User: The target is a transcriptional regulator.

Target sequence: MSKYEKSCLIRGDGGRAIRGILDRIGDKWSLLIVATLDDSPLRFSQLQTRVTGISQRMLTRTLRNLERDGLVSRTAYAEVPPRVEYELTATGRTLIGPAVTLAEWAVDYNPEIEEHQAAYDARPDRPGRRVTPRDGAL

Starting minibinder: MEELLDILEKYVKRLKKILKKGDYDDEELKEIAEEGADELNKLPAKDEDEAYIKEFVRSLIAYPEEYEPVVKFLEKVIKEMRKRLKAQ

In silico complex, binder last:
Amino acid sequence: MSKYEKSCLIRGDGGRAIRGILDRIGDKWSLLIVATLDDSPLRFSQLQTRVTGISQRMLTRTLRNLERDGLVSRTAYAEVPPRVEYELTATGRTLIGPAVTLAEWAVDYNPEIEEHQAAYDARPDRPGRRVTPRDGAL
Amino acid sequence: MEELLDILEKYVKRLKKILKKGDYDDEELKEIAEEGADELNKLPAKDEDEAYIKEFVRSLIAYPEEYEPVVKFLEKVIKEMRKRLKAQ
């Protein structure tokens, strides 16, 4: 898709659809959860363990939103105690490719991004700082 | 387990009371279910059976299905799990 076609898509009706999708999956957990469900159905605690750093409340909210959007299905087995599993729907599986592409980009560029962040954070206020002594007396 | 079942039973009784009134709304039931899930969340699961129960309760706060069959099922779970504790 050419640069002009991508720009038109973002600004017009395609742009509203893209923003709508990003509202649904643009949080930091949705794509990670989708990717984590790639291999098999998982229980809540298995998901929480594999998605490092997610809280139970955030995982609950994210799974609810993914289910509402038809990307994840929930199955409750009538055992005692009951067992609940989450699985990608066919539509949800279509997100694996985009999620992998984004993860690959992140792996490729995160070191460079971190270098820029470190350089930015190390910038002194105007001259006389530790990189260049501020008052010139050091 | 006993502490988890005590918490669960407390919320099941509240849900039953509301369901028996007959003129309740879904928001009232959702609030009670959310309170139950939050209280259970504060109690770390000691084994997989406890984790399964907590996971099941958490899955219920998402929705809009009829609470009456779910409440009846939870009563069955409480009864069976208490029976298993006595047999240990």
């Amino acid at each position: 898709m050419s640069k002009y076609e991508k720009s038109c898509l973002i600004r017009g009706d395609g742009g509203r659809a893209i923003r709508g999708i990003l509202d649904r999956i643009g949080d930091k957990w949705s794509l990670l959860i989708v990717a984590t469900l790639d291999d098999s159905p998982l229980r809540f605690s298995q998901l929480q363990t594999r998605v490092t750093g997610i809280s139970q409340r955030m995982l609950t909210r994210t799974l609810r939103n993914l289910e509402r959007d038809g990307l994840v299905s929930r199955t409750a087995y009538a055992e005692v105690p009951p067992r609940v599993e989450y699985e990608l729907t066919a539509t949800g599986r279509t997100l694996i490719g985009p999620a992998v592409t984004l993860a690959e980009w992140a792996v490729d560029y995160n070191p460079e991004i971190e270098e820029h962040q470190a350089a930015y954070d190390a910038r002194p206020d105007r001259p006389g700082r530790r990189v260049t002594p501020r008052d010139g007396a050091l | 387990m006993e502490e988890l079942l005590d918490i669960l039973e407390k919320y099941v009784k509240r849900l039953k009371k509301i369901l028996k009134k007959g003129d309740y709304d879904d928001e009232e039931l959702k609030e009670i279910a959310e309170e139950g899930a939050d209280e259970l969340n504060k109690l770390p699961a000691k084994d997989e059976d406890e984790a399964y129960i907590k996971e099941f309760v958490r899955s219920l706060i998402a929705y809009p299905e009829e609470y009456e069959p779910v409440v009846k099922f939870l009563e069955k779970v409480i009864k069976e799990m208490r029976k298993r504790l006595k047999a240990q």

Model: All structures and binding outcomes here are computed predictions, not lab measurements.

User: Is the binder mutant Asp38→Glu + Phe56→Glu predicted to be stronger or weaker than the start?

Model: Weaker, with no reliable pose. Originally, Asp38 forms a salt bridge with target Arg57, and Phe56 rests against target Pro82 and Val84. A charge probably suits that nonpolar patch poorly, though neither change is tested alone.

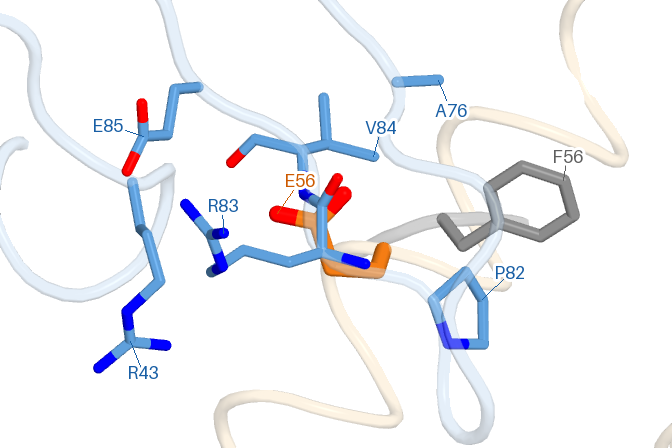
Phe56→Glu overlaid on the starting pose, old side chain gray and new orange, with target residues including Pro82 and Val84 in blue. These views use one predicted model apiece and draw its polar contacts as dashes; the text follows the consensus of the predictions, so the two can differ.

User: Tell me whether Glu55→Asp affects predicted binding.

Model: It seems to: modelled binding improves greatly, making this the running best. Asp55 keeps the salt bridge to target Arg43, the packing against target Phe44 and the hydrogen bonds to target Ser45, and now also nestles against that serine. The shorter acid may draw the helix closer.

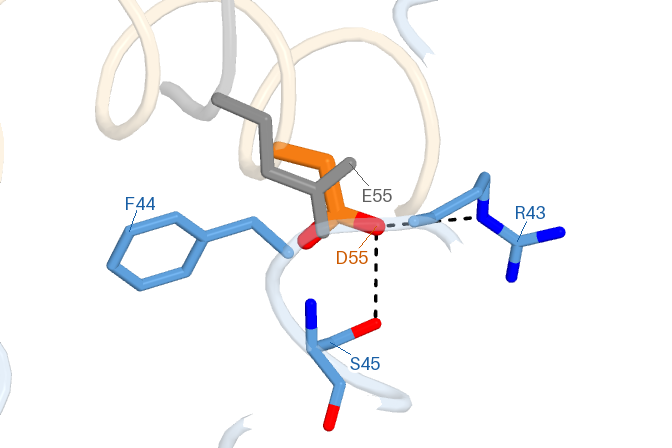
Glu55→Asp beside target Arg43, Phe44 and Ser45.

User: Does Glu34→Asp + Ile53→Glu tend to improve or spoil predicted binding?

Model: It tends to spoil it badly, leaving the binder's placement uncertain. In the running best, Glu34 pairs with target Arg57 and Ile53 touches target Pro81. The shorter acid may not reach, or the new charge may disrupt nonpolar packing.

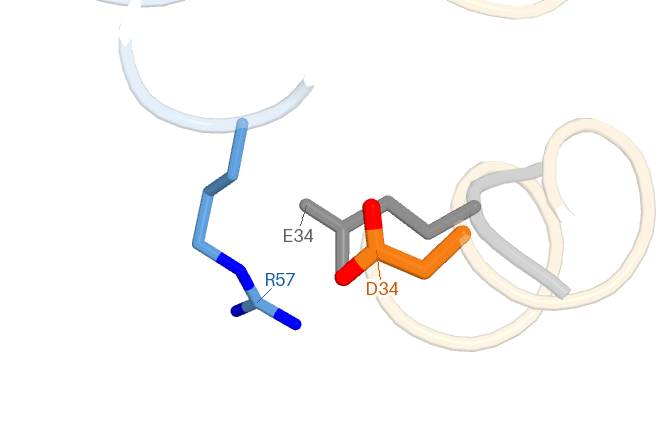
Glu34→Asp overlaid on the earlier pose, near target Arg57.

User: Determine whether Arg58→Tyr + Ile61→Val retains, exceeds or falls short of the running best's predicted binding.

Model: It exceeds it, and both changes carry forward. Like the arginine, Tyr58 lies against target Phe44 and Gln56, but it trades a hydrogen bond to target Gln48 for a backbone hydrogen bond with target Thr60. Ile61 packs against target Gln56 and Thr60, whereas Val61 only grazes the threonine. An aromatic ring at 58 may fit this surface better.

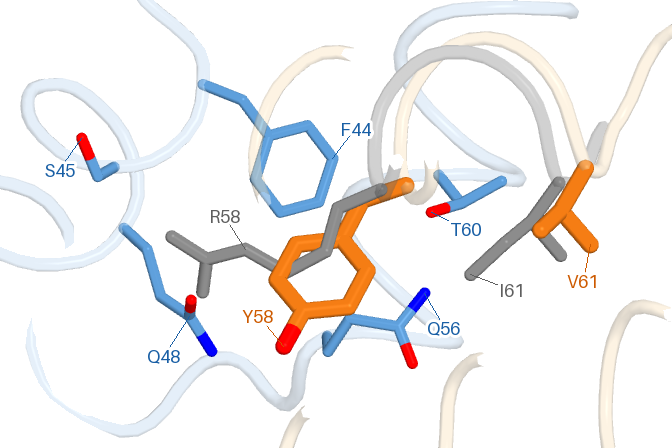
Arg58→Tyr + Ile61→Val with target Phe44, Gln48, Gln56 and Thr60.

User: Is Val77→Tyr + Glu80→Ile expected to bind more strongly or weakly than the running best?

Model: Much more weakly. Val77 contacts target Val80 and Pro82, while Tyr77 meets target Pro81 instead. Ile80 loses the glutamate's steady contact with target Val80, and binder Asp49, Ser59 and Phe73 also lose packing. The bulky tyrosine may unseat this target loop.

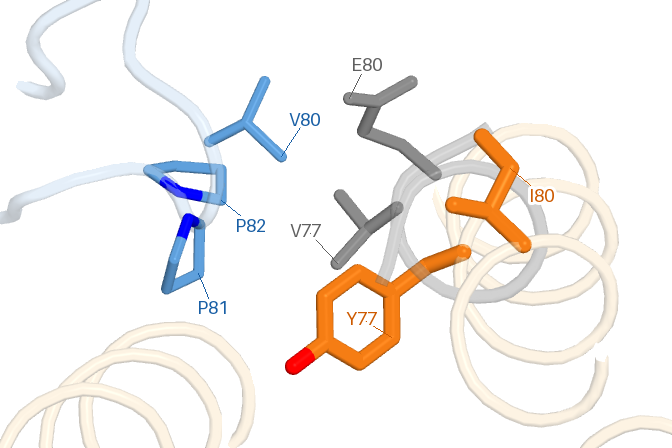
Val77→Tyr + Glu80→Ile beside target Val80, Pro81 and Pro82.

User: Tell me whether Asp55→Gly + Tyr58→Arg affects binding.

Model: It seems to: predicted binding weakens sharply, and no dependable pose emerges. Glycine removes the carboxylate that holds target Arg43 and Ser45 and may loosen the helix, while arginine replaces the ring against target Phe44. Either could contribute.

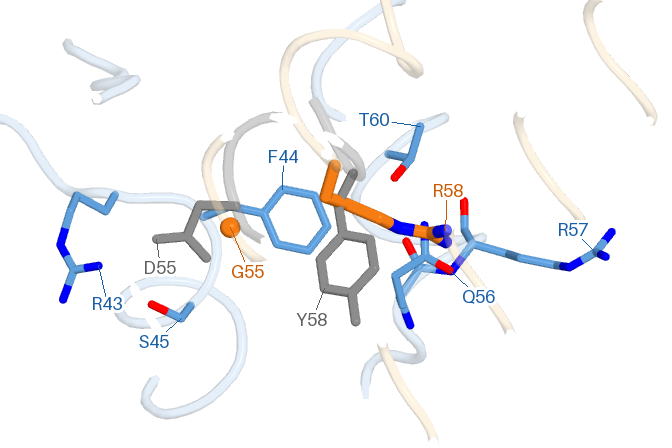
Asp55→Gly + Tyr58→Arg overlaid on the earlier pose, near target Arg43, Phe44, Ser45 and Gln56.

User: Does Asp55→Asn tend to improve or spoil modelled binding?

Model: It spoils it severely, and the binder cannot be placed with confidence. Asparagine is about aspartate's size but cannot form the salt bridge with target Arg43, suggesting that the negative charge is central.

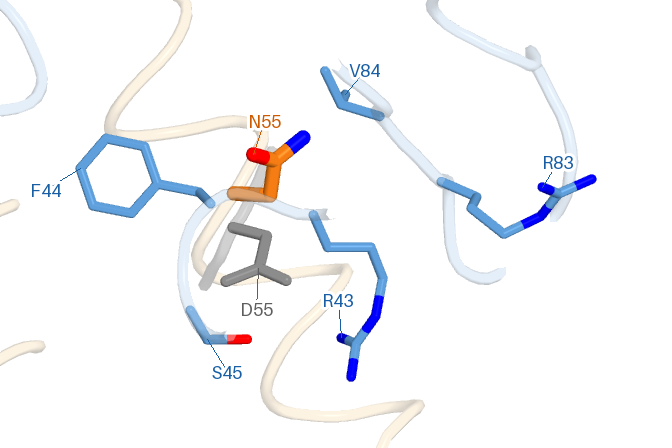
Asp55→Asn overlaid on the earlier pose, near target Arg43, Phe44 and Ser45.

User: Does Ala51→Gln + Leu60→Tyr retain, exceed or fall short of the running best's predicted binding?

Model: It exceeds it and becomes the running best. Ala51 only brushes target Arg43, and Leu60 hardly meets target Arg74. Now Gln51 reaches target Ser45, Tyr60 lies against target Arg74 and Ala76, and binder Ser59 gains a hydrogen bond to target Tyr86. The larger side chains may fill gaps, but neither earns the credit alone.

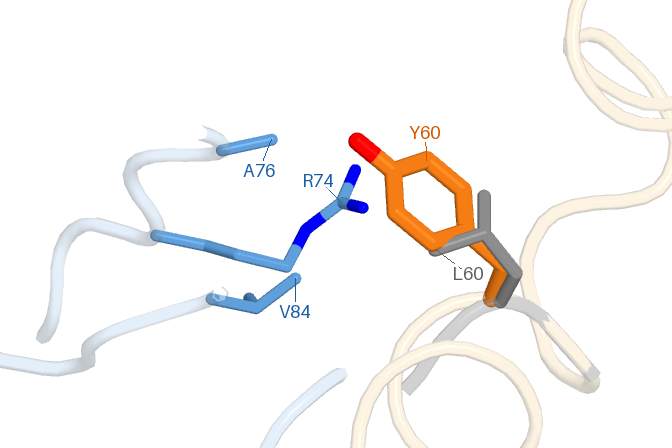
Leu60→Tyr with target Arg74, Ala76 and Val84.

User: Does Glu34→Trp + Gln51→His represent an improvement?

Model: No; predicted binding is about the same, so the running best stays. Trp34 gives up the salt bridge to target Arg57 but packs against it and target Thr60, which may compensate. His51 only skims target Arg43 and Ser45, losing glutamine's firmer contact with the serine, and binder Tyr60 loses its packing.

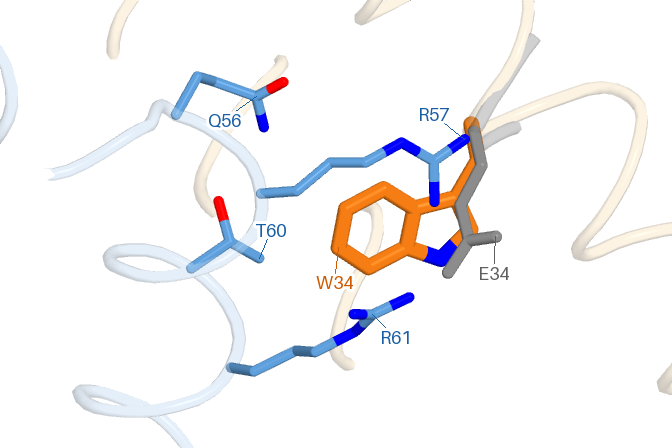
Glu34→Trp near target Arg57 and Thr60.

User: Is Asp38→Gly + Tyr58→Phe predicted to be stronger or weaker?

Model: Neither; it is about on par with the running best and is not kept. Phe58 preserves tyrosine's contacts, so the hydroxyl looks dispensable. Gly38 loses the salt bridge to target Arg57, perhaps tolerable because binder Glu34 also pairs with that arginine.

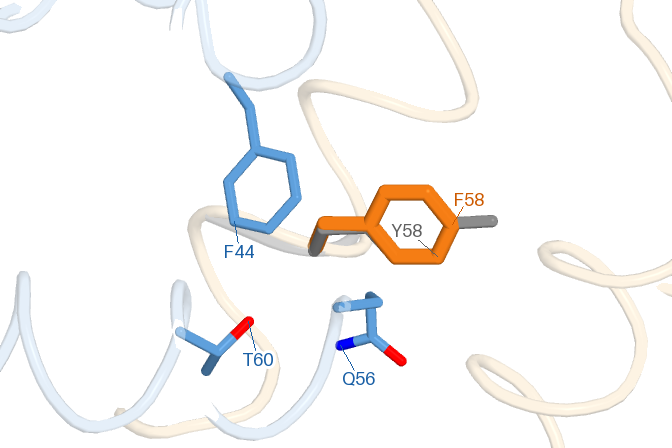
Tyr58→Phe with target Phe44, Gln56 and Thr60.

User: Tell me whether Phe56→Val + Arg84→Leu affects binding.

Model: It seems to: computed binding weakens greatly, without a trustworthy pose. Valine probably cannot span target Pro82 and Val84 as the ring does, and leucine's side chain cannot replace arginine's hydrogen bond to the backbone of target Val80. Their separate effects are unknown.

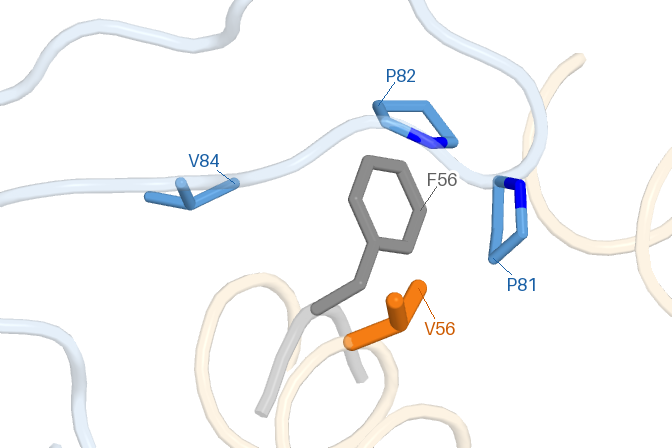
Phe56→Val beside target Pro81, Pro82 and Val84.

User: Does Ser59→Val tend to improve or spoil predicted binding?

Model: It seems to do neither, so serine stays. Ser59 touches target Val84 and hydrogen-bonds to target Tyr86, while Val59 packs against both and target Phe44. Added nonpolar contact may offset the lost bond.

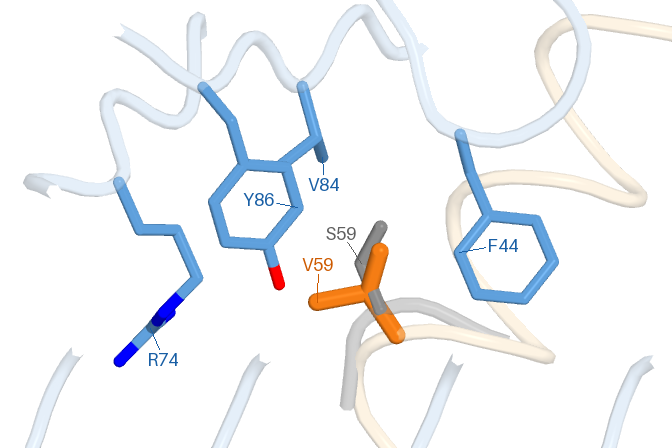
Ser59→Val among target Phe44, Arg74, Val84 and Tyr86.

User: Determine whether Tyr58→Arg alone retains, exceeds or falls short of the running best's modelled binding.

Model: It falls short. Arg58 still meets target Phe44 and Gln56 and regains the hydrogen bond to target Gln48, but the backbone bond with target Thr60 disappears, as does binder Ser59's bond to target Tyr86. This supports a role for the ring in the earlier paired gain.

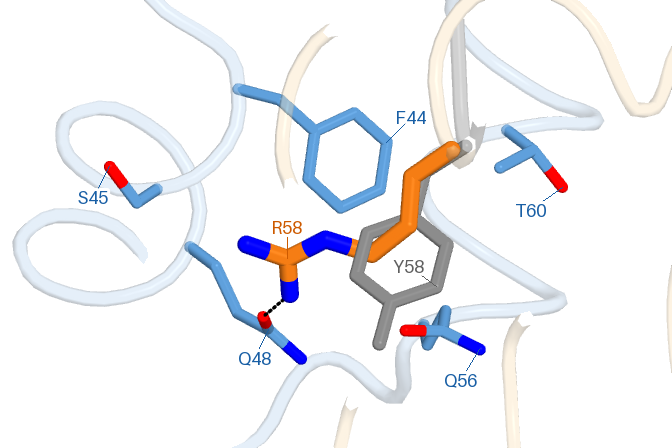
Tyr58→Arg with target Phe44, Gln48, Gln56 and Thr60.

User: Does Asp55→Ser + Glu65→His represent an improvement?

Model: No, a large predicted regression, with no convincing pose. In the running best, Asp55 and Glu65 form salt bridges with target Arg43 and Arg64, respectively, and this mutant removes both acids. That fits a need for negative charge at 55, though histidine's share is unknown.

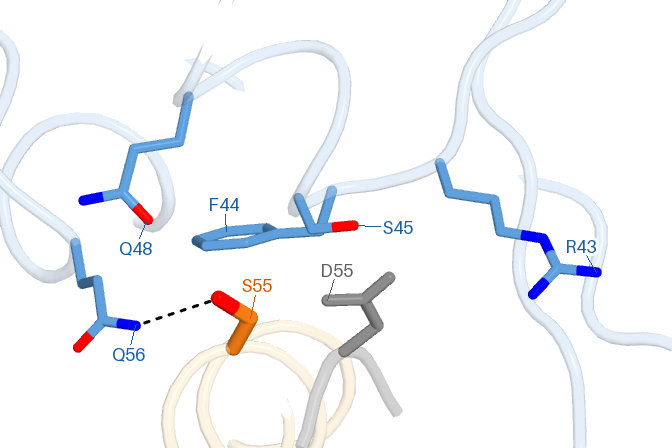
Asp55→Ser near target Arg43, Phe44 and Ser45.

User: Is Tyr58→Arg + Val77→Ile predicted to be a stronger or weaker binder than the running best?

Model: Far weaker. Arg58 again loses the bond with target Thr60, here hydrogen-bonding to target Gln48 and Gln56. Ile77 keeps valine's contacts with target Val80 and Pro82, while binder Tyr60 and Phe73 lose target Ala76 and Ala78, respectively. The drop exceeds that for arginine alone, so isoleucine seems to add a cost that its own contacts do not explain.

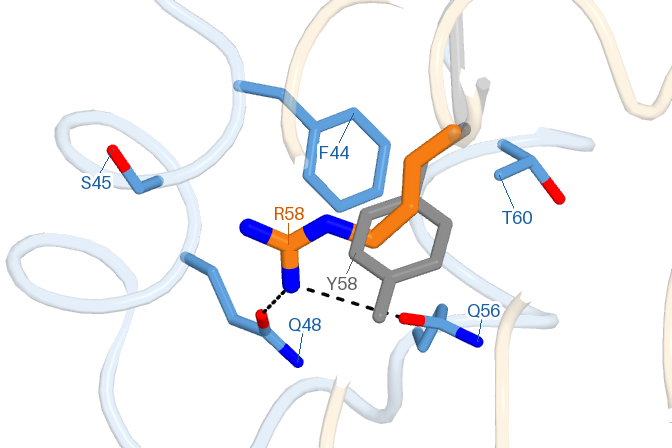
Tyr58→Arg beside target Phe44, Gln48, Gln56 and Thr60.

User: Tell me whether Tyr60→Gln affects predicted binding.

Model: It doesn't appear to, so tyrosine stays. Gln60 exchanges the ring's packing against target Arg74 and Ala76 for a hydrogen bond to that arginine, and binder Ser59 gains one too. These polar contacts may balance the lost packing.

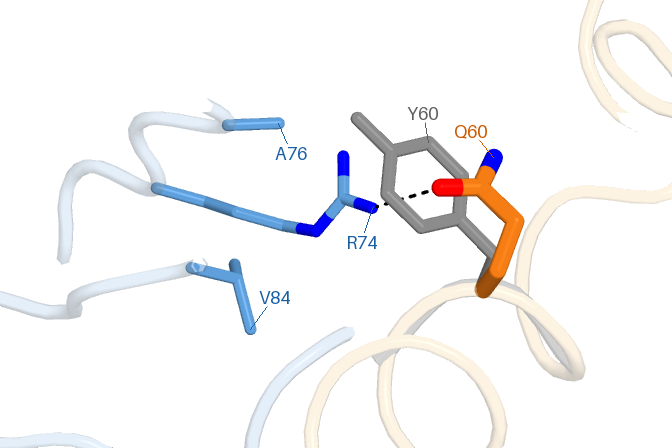
Tyr60→Gln with target Arg74, Ala76 and Val84.

User: Which design is best overall, and what does this target want from a binder?

Model: The best carries Ala51→Gln + Glu55→Asp + Arg58→Tyr + Leu60→Tyr + Ile61→Val. It has a confidently modelled interface and is predicted to bind far better than the start.

Final sequence: MEELLDILEKYVKRLKKILKKGDYDDEELKEIAEEGADELNKLPAKDEDEQYIKDFVYSYVAYPEEYEPVVKFLEKVIKEMRKRLKAQ

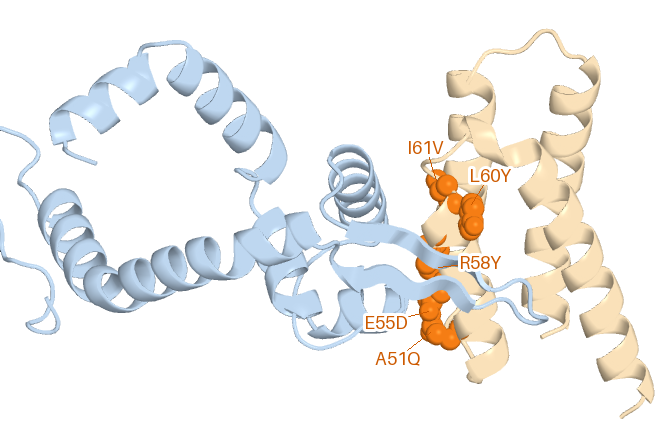
The final complex, target pale blue and binder pale orange, with side chains that differ from the start as orange spheres.

Above all, the predictions favor a short acid, aspartate, at binder position 55, facing target Arg43 and Ser45. They also favor an aromatic ring at 58 against target Phe44 and Gln56. Binder Ile53, Phe56 and Val77 cover the nonpolar stretch from target Val80 to Val84 and look worth keeping, though that evidence comes from paired changes. Binder positions 59 and 60 appear more flexible, accepting either packing or hydrogen bonding.

The predictions argue against a neutral or longer side chain at binder position 55 and arginine at 58. Less certainly, they disfavor acids at 53 or 56, a smaller side chain at 56 and extra bulk at 77.